# Nanobody design against a bacterial N-acetyltransferase

Target, a bacterial N-acetyltransferase: MPYPIHHQEEDSKGAFYVEKLGQRIAEMTYSRTNASMIIIDHTDVDESLRGEGVGRQLLDALVAWARSSGTKVLPLCPFAKAQFGKDASIRDVLV

Starting nanobody, numbered sequentially along the chain: QVQLVESGGGLVQAGGSLRLSCAASGRTFSIYAAGWFRQAPGKEREFVAVVRFSDGKADYAHSVKGRFTISRDNAKNTVYLQMNSLKPEDTAVYYCAVLARLGGGPYHLYWGQGTQVTVSS

Structure prediction before any mutation:
Amino acid sequence: MPYPIHHQEEDSKGAFYVEKLGQRIAEMTYSRTNASMIIIDHTDVDESLRGEGVGRQLLDALVAWARSSGTKVLPLCPFAKAQFGKDASIRDVLV
Amino acid sequence: QVQLVESGGGLVQAGGSLRLSCAASGRTFSIYAAGWFRQAPGKEREFVAVVRFSDGKADYAHSVKGRFTISRDNAKNTVYLQMNSLKPEDTAVYYCAVLARLGGGPYHLYWGQGTQVTVSS
Repeated sequence: MPYPIHHQEEDSKGAFYVEKLGQRIAEMTYSRTNASMIIIDHTDVDESLRGEGVGRQLLDALVAWARSSGTKVLPLCPFAKAQFGKDASIRDVLV
Repeated sequence: QVQLVESGGGLVQAGGSLRLSCAASGRTFSIYAAGWFRQAPGKEREFVAVVRFSDGKADYAHSVKGRFTISRDNAKNTVYLQMNSLKPEDTAVYYCAVLARLGGGPYHLYWGQGTQVTVSS
């Protein structure tokens, strides 16, 4: 993938995202409910990145971070929910 | 904007039951999923239950499984939490959360103001 994945959190809202020319072209956003729990609420991938697996790459970065930080995840957004539904290997971070 | 109104909280003796409702309103929106969270004094907000609106599939926190039932009414854009066999440790402010989108736009997570549930021993 040509773009690094960034992570930002402020005021109990956060995102994993990809930028091009200062503009977010893909992101997975979450809401923090407490120190150890987040809700994935939105996934958006620009049409120009369609078919490159960027949505899953964002989820993988989020899961790796959740593991290392001891964070549990409730995936409400349709994309993330579907990924956890078909891949048992990442379910260790689920609430 | 989507507005959420919770109701049904109150004081109940241990072993009793309560039914919470959360009605969503607004212009041209659709709900993907909705759920309930709770926060007791001095504790962090925790997940209770969630339901997917398309098919009613539900997931529950282990502490409430078998005692609480989440359901939804698509026509009323309303999510319910039936709470049975209540225990003092269920005492908390219960918050409704709704993942919805306006028109064909992106999904956003909306929160209610909370409703108090108090279970006396």

All structures and binding effects here were predicted by computation, not measured.

## Round 1: P106->N

The starting design served as the reference. Its CDR3 residue P106, which had no stable contact with the target, became asparagine. Evaluation of P106->N suggested essentially unchanged binding. N106 found no lasting partner either, which probably explains the indifference, although binder E44 gained a hydrogen bond to target S36. The mutation was not kept.

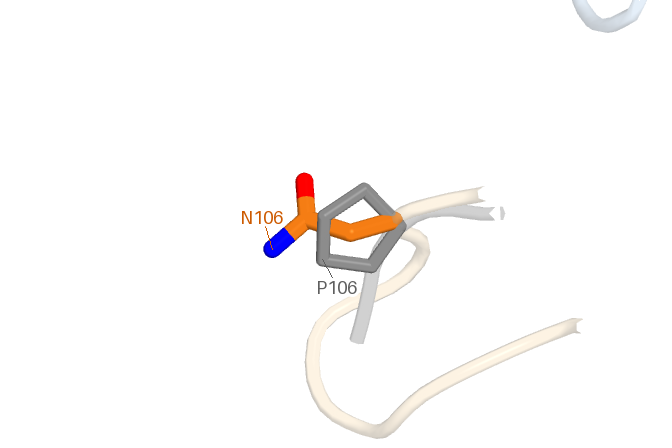
P106->N, with the old binder overlaid on the new pose, the old side chain gray and the new one orange; target residues, blue in these close-ups, are too distant to appear. Only one of the repeated predictions is pictured each time, with dashes for its possible hydrogen bonds; the text follows the consensus of the predictions, so the two can differ.

## Round 2: L99->Y

L99, also in CDR3, rested against target D41. What L99->Y produced was weaker predicted binding. The tyrosine hydrogen-bonded to the D41 backbone and touched target D41 and L76, while binder E44 bonded to target S36. The added contacts may not have repaid the cost of accommodating a rigid ring. Leucine stayed.

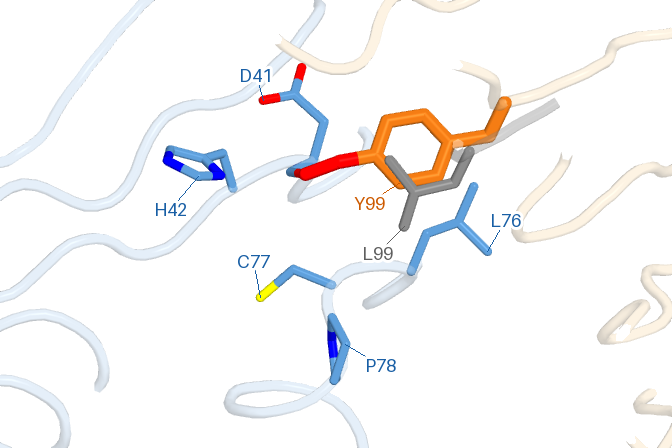
L99->Y beside target D41, H42, L76, C77 and P78.

## Round 3: L99->V

The same leucine, lying against target D41, was shortened to valine. Set against the reference, the L99->V variant was predicted to bind less well. V99 touched target L76 instead of D41, suggesting that the shorter side chain lacked leucine's reach. It was dropped.

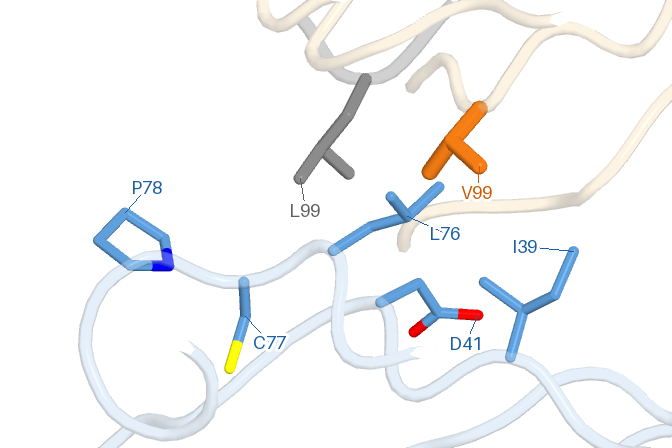
L99->V with target I39, D41, L76, C77 and P78.

## Round 4: L109->F

CDR3 residue L109 made a hydrophobic contact with target I39. Binding-wise, the L109->F variant was impaired in the model. The ring kept I39 and reached target S31 and T33, and binder E44 bonded to target S36. The wider contact did not explain the loss, though a flat ring may fit this strand surface less well than leucine. L109 was retained.

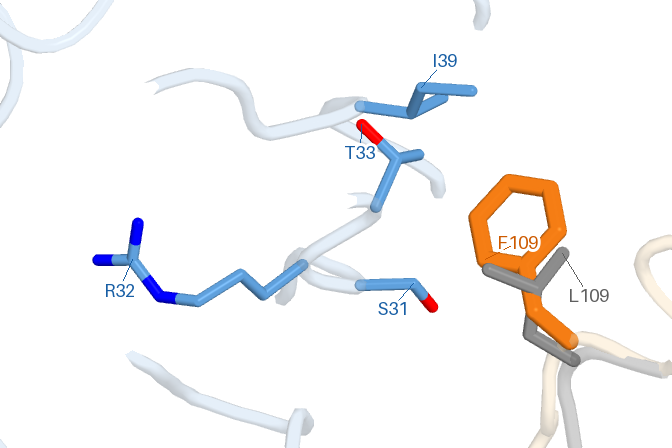
L109->F near target S31, R32, T33 and I39, with the old binder overlaid on the new pose.

## Round 5: L109->Y

Tyrosine next replaced the leucine that sat on target I39. For the complex, L109->Y was predicted to be a strongly affinity-reducing change, and it was discarded. No reliable binding arrangement emerged, so its contacts were unknown. A bulky ring with a hydroxyl needing a partner plausibly suited this nonpolar spot poorly.

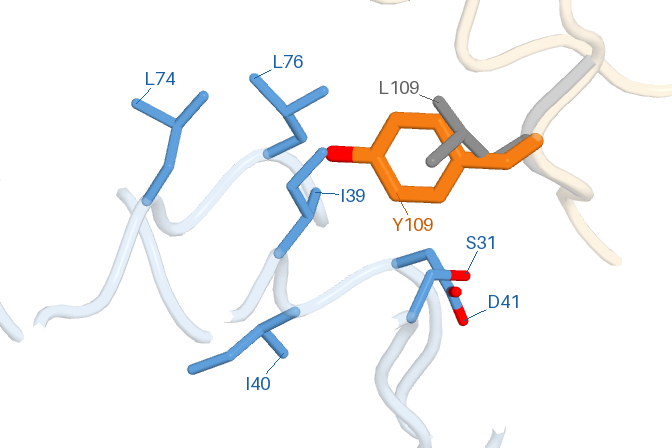
L109->Y overlaid on the earlier design's pose, with target S31, I39, I40, D41, L74 and L76.

## Round 6: L109->E

This mutation exchanged the leucine on target I39 for glutamate. Modeling suggested that, upon L109->E, the binder lost much of its affinity. The complex could not be placed with confidence. Burying a carboxylate against isoleucine, near the acidic target D41, would probably be costly. The reference stood.

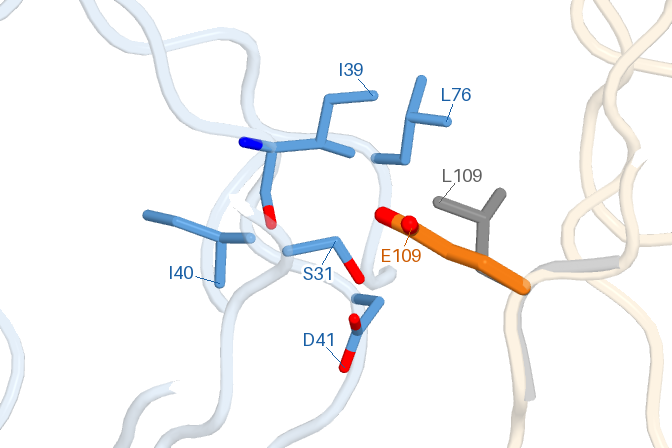
L109->E overlaid on the earlier design's pose, with target S31, I39, I40, D41 and L76.

## Round 7: L99->R

Binder L99, in contact with target D41, became arginine. Evaluation of L99->R suggested far poorer binding, and the mutation was dropped. Arginine can pair with aspartate, but no dependable complex was obtained. The site, bordered by target L76, may favor a compact nonpolar group over a long charged one.

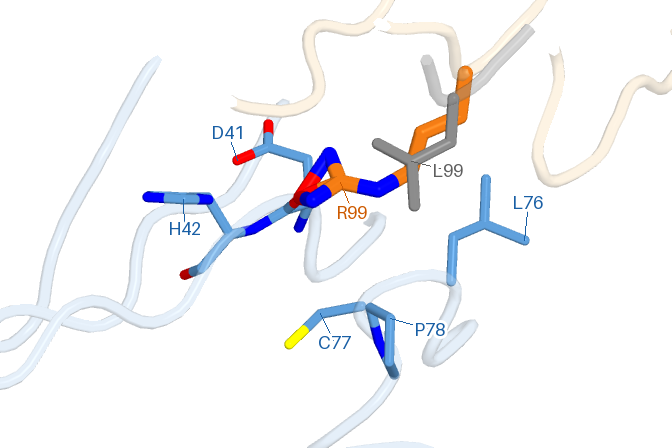
L99->R among target D41, H42, L76, C77 and P78.

## Round 8: L99->Q

Glutamine, neutral but polar, took the place of the leucine against target D41. What L99->Q produced was much weaker predicted binding, with the binder's position left uncertain. This suggested that polarity was unwelcome here even without a charge. Leucine remained.

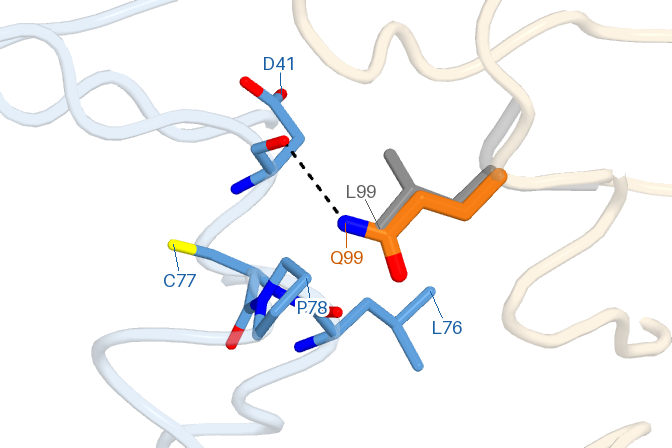
L99->Q with target D41, L76, C77 and P78.

## Round 9: L99->F

The leucine touching target D41 was swapped for phenylalanine. Compared with the reference, the L99->F variant was predicted to be far inferior and was set aside. It gave no trustworthy binding geometry, so hydrophobicity alone was apparently not enough. Tyrosine's backbone hydrogen bond might have partly offset a poor ring fit in round 2.

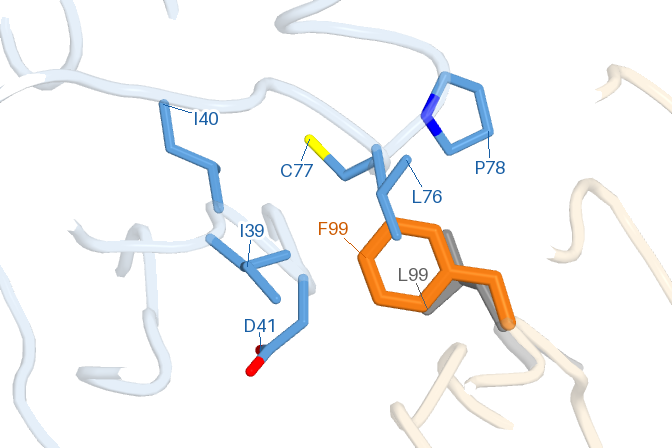
L99->F overlaid on the earlier design's pose, with target I39, I40, D41, L76, C77 and P78.

## Round 10: Y32->N

Y32 in CDR1 leaned on target L76. In predicted binding, the Y32->N variant was about unchanged. Asparagine only grazed L76, so the ring's packing seemed to contribute little at this stage. The reference kept its tyrosine.

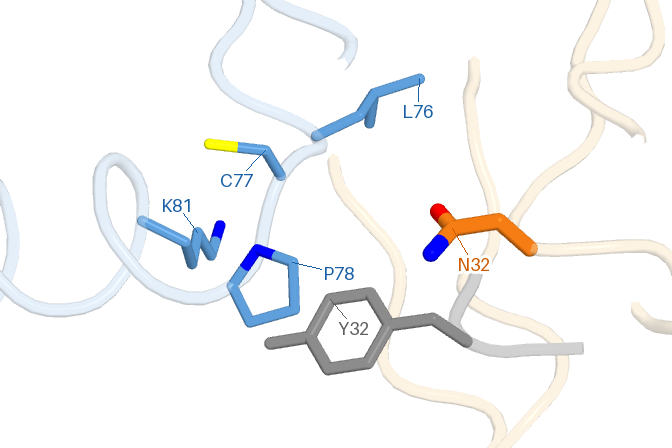
Y32->N near target L76, C77, P78 and K81.

## Round 11: Y107->T

CDR3 residue Y107 only brushed target D41 and H42. In the modeled complex, Y107->T was an affinity-enhancing change, and the variant became the reference. T107 hydrogen-bonded to target K13 and D41, with a backbone bond to K13 as well. Binder E44 bonded to the side chain and backbone of target S36, and binder L99 reached target I39. A small hydroxyl side chain probably let the loop settle against this polar patch.

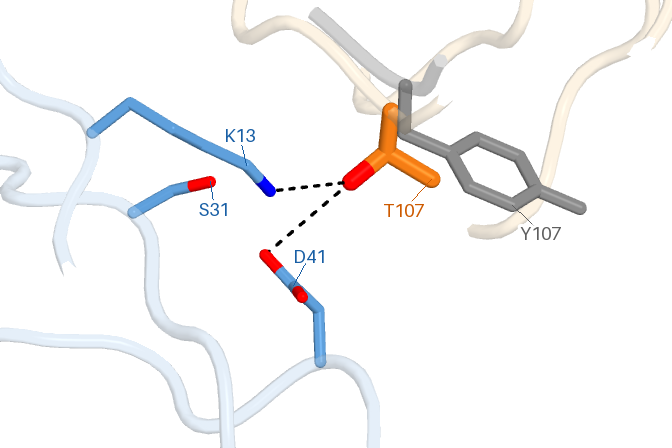
Y107->T with target K13, S31 and D41, the old binder overlaid on the new pose.

## Round 12: K57->D

K57 in CDR2 had no persistent target contact. Modeling suggested that, upon K57->D, the binder gained affinity. D57 formed a salt bridge with K81 on a target helix, while binder E44 lost its bond to the backbone of target S36. Removing a positive charge near K81 may have mattered at least as much as the new pairing. The mutation joined T107 in the reference.

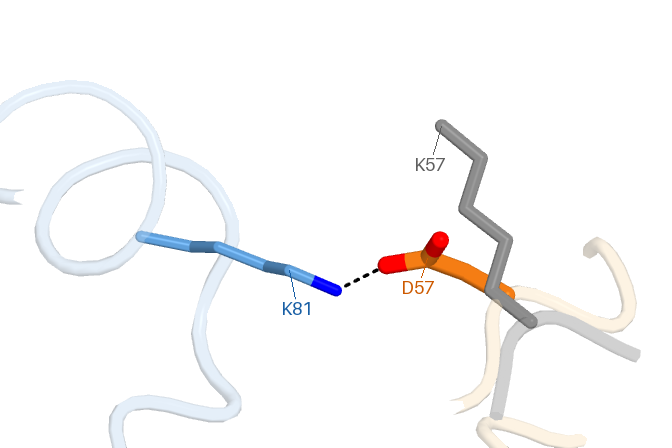
K57->D beside target K81.

## Round 13: L99->V

Valine was tried again at binder position 99, where leucine now lay against target I39. Evaluation of L99->V suggested much poorer binding, so it was not adopted. V99 touched target L76 instead. Binder Y32 gained target P78 and binder L109 gained I39, but Y32 lost its packing and backbone hydrogen bond with target D41, and binder R52 lost its bond to the L76 backbone. Leucine apparently helped hold the neighboring loops in place.

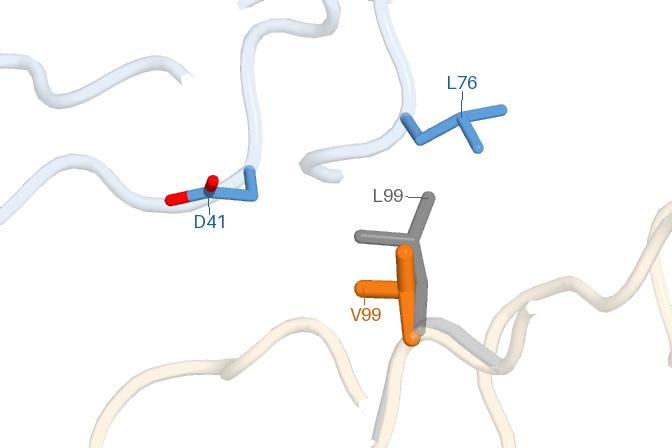
L99->V with target D41 and L76, the old binder overlaid on the new pose.

## Round 14: R52->Y

R52 in CDR2 hydrogen-bonded to the backbone of target L76. What R52->Y produced was tighter predicted binding, and it was carried forward with T107 and D57. Y52 bonded to the backbone of target P75 and packed against target L76 and K81.

The binder also shifted. Its Y32 left target D41 and L76 for P78, its F37 gained target I39, and its L99 gained D41. Tyrosine likely suited the site by combining a hydrogen bond with nonpolar packing while removing another positive charge near K81.

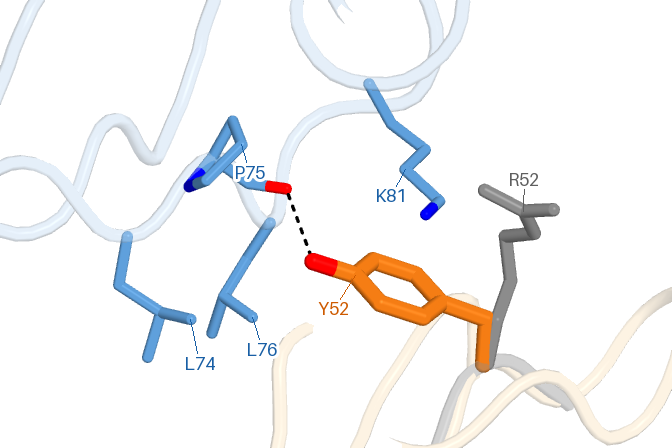
R52->Y with target L74, P75, L76 and K81, the old binder overlaid on the new pose.

## Round 15: D57->Q

Binder D57 held a salt bridge with target K81. Set against the reference, the D57->Q variant was about indistinguishable in predicted binding. Q57 hydrogen-bonded to K81, and binder D55 took up a salt bridge with that lysine, which may have compensated. D57 stayed.

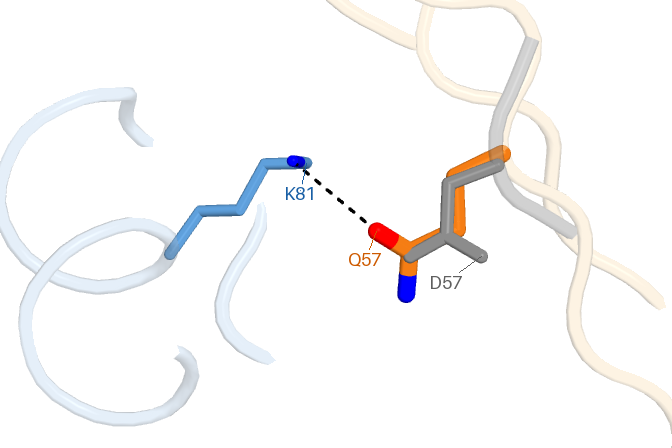
D57->Q beside target K81.

## Round 16: A33->P

A33 in CDR1 sat against target L76. Binding-wise, the A33->P variant was predicted to be severely impaired. Proline still touched L76 and binder F37 gained target L74, but binder Y52 lost its bond to the target P75 backbone and binder L99 lost target C77. Proline's rigid ring and missing amide hydrogen may have disturbed the surrounding loops. Alanine was retained.

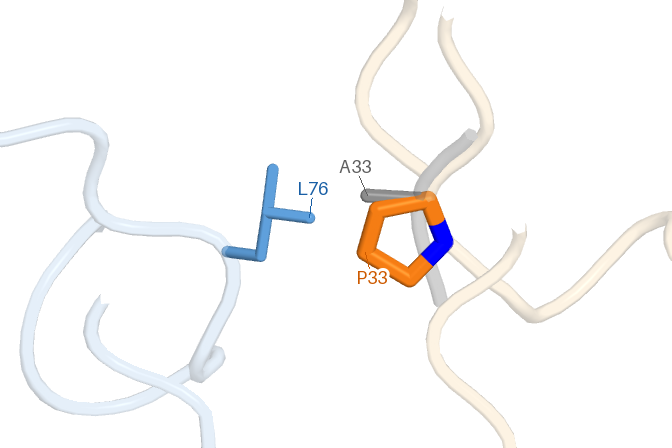
A33->P beside target L76.

## Round 17: L109->F

Binder L109, still on target I39, was changed to phenylalanine in the current reference. For the complex, L109->F was predicted to be a sharply affinity-reducing change and was dropped. F109 touched target I39 and L76, while framework residue W111 of the binder lost I39. The larger ring may have crowded its neighbor off that shared surface.

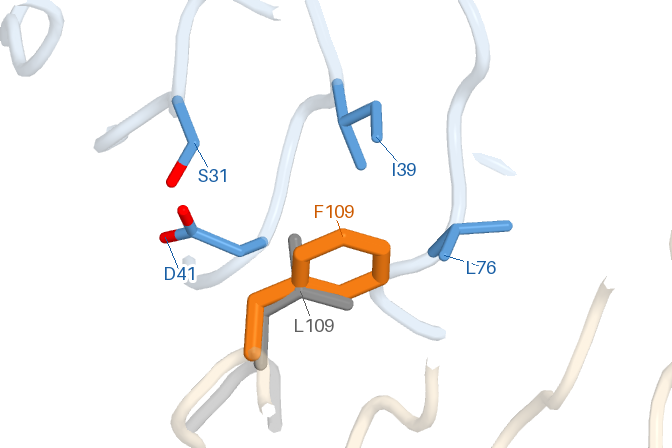
L109->F with target S31, I39, D41 and L76.

## Round 18: Y52->K

Binder Y52 bonded to the target P75 backbone and lay against target L76 and K81. Modeling suggested that, upon Y52->K, the binder lost affinity. Lysine bonded to the L76 backbone, as arginine had, and the binder shifted. Its Y32 left target P78 for D41 and L76, bonding to the L76 backbone, while its A33 lost L76 and its F37 lost target I39. Losing the ring and restoring a positive charge near K81 probably both hurt, and Y52 was kept.

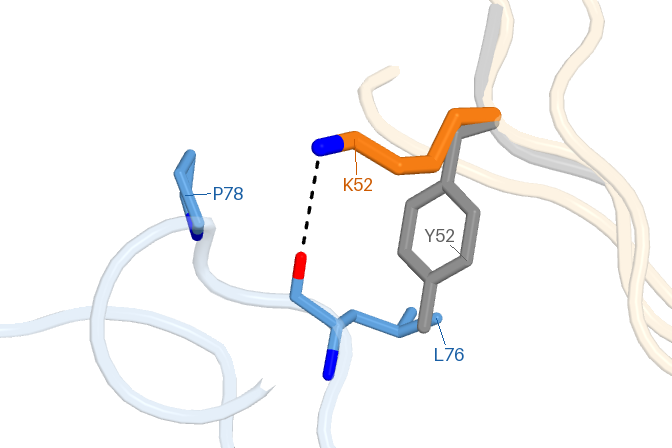
Y52->K with target L76 and P78, the old binder overlaid on the new pose.

## Round 19: D57->T

Threonine replaced the binder aspartate paired with target K81. Evaluation of D57->T suggested roughly unchanged binding, and the reference stood. T57 made only marginal contact with K81, so the salt bridge appeared dispensable. With glutamine also tolerated, the gain in round 12 probably came mainly from removing lysine.

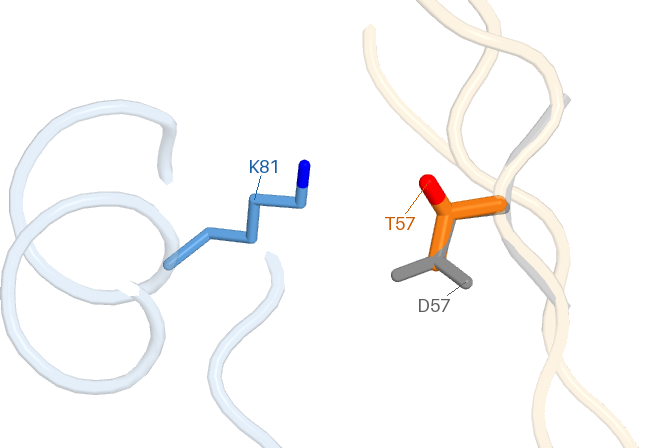
D57->T near target K81.

## The final design and what the target favors

The best design, from round 14, combined Y107->T, K57->D and R52->Y. It was predicted to bind far better than the starting nanobody, with a confidently modeled interface.

Final sequence: QVQLVESGGGLVQAGGSLRLSCAASGRTFSIYAAGWFRQAPGKEREFVAVVYFSDGDADYAHSVKGRFTISRDNAKNTVYLQMNSLKPEDTAVYYCAVLARLGGGPTHLYWGQGTQVTVSS

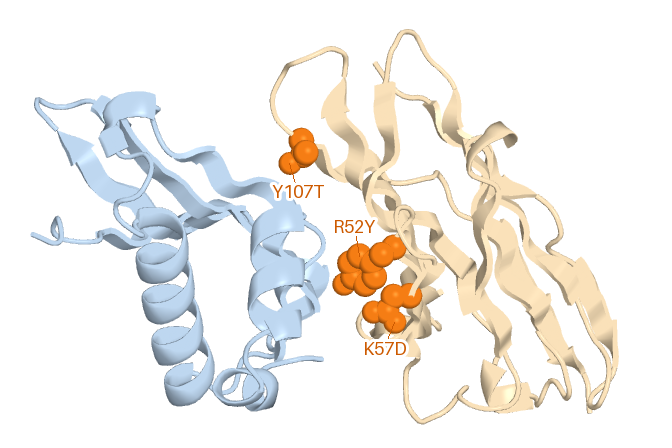
The final complex, with the target pale blue, the binder pale orange and the side chains that differ from the start as orange spheres.

The predictions favored close nonpolar packing over target M37, I39, L74 and L76. Binder L99 covered target D41, L76 and C77, binder L109 covered I39, and binder A33 met L76. Framework residues F37, F47 and W111, together with V50 in CDR2, extended the binder's hydrophobic face, while its E44 and R45 hydrogen-bonded at target A35 and N34. These supporting positions were never varied.

Around that core, the models favored tyrosine at binder position 52, bonding to the target P75 backbone, and a small polar threonine at 107, which ended up bonding to target H42 and the D41 backbone. Position 57 accepted acidic or neutral polar side chains. Binder positions 32 and 106 each tolerated asparagine, though only in the starting design.

The predictions disfavored positive charges at binder positions 52 and 57, proline at 33, and every tested replacement for the leucines at 99 and 109, even aromatic ones that added contacts.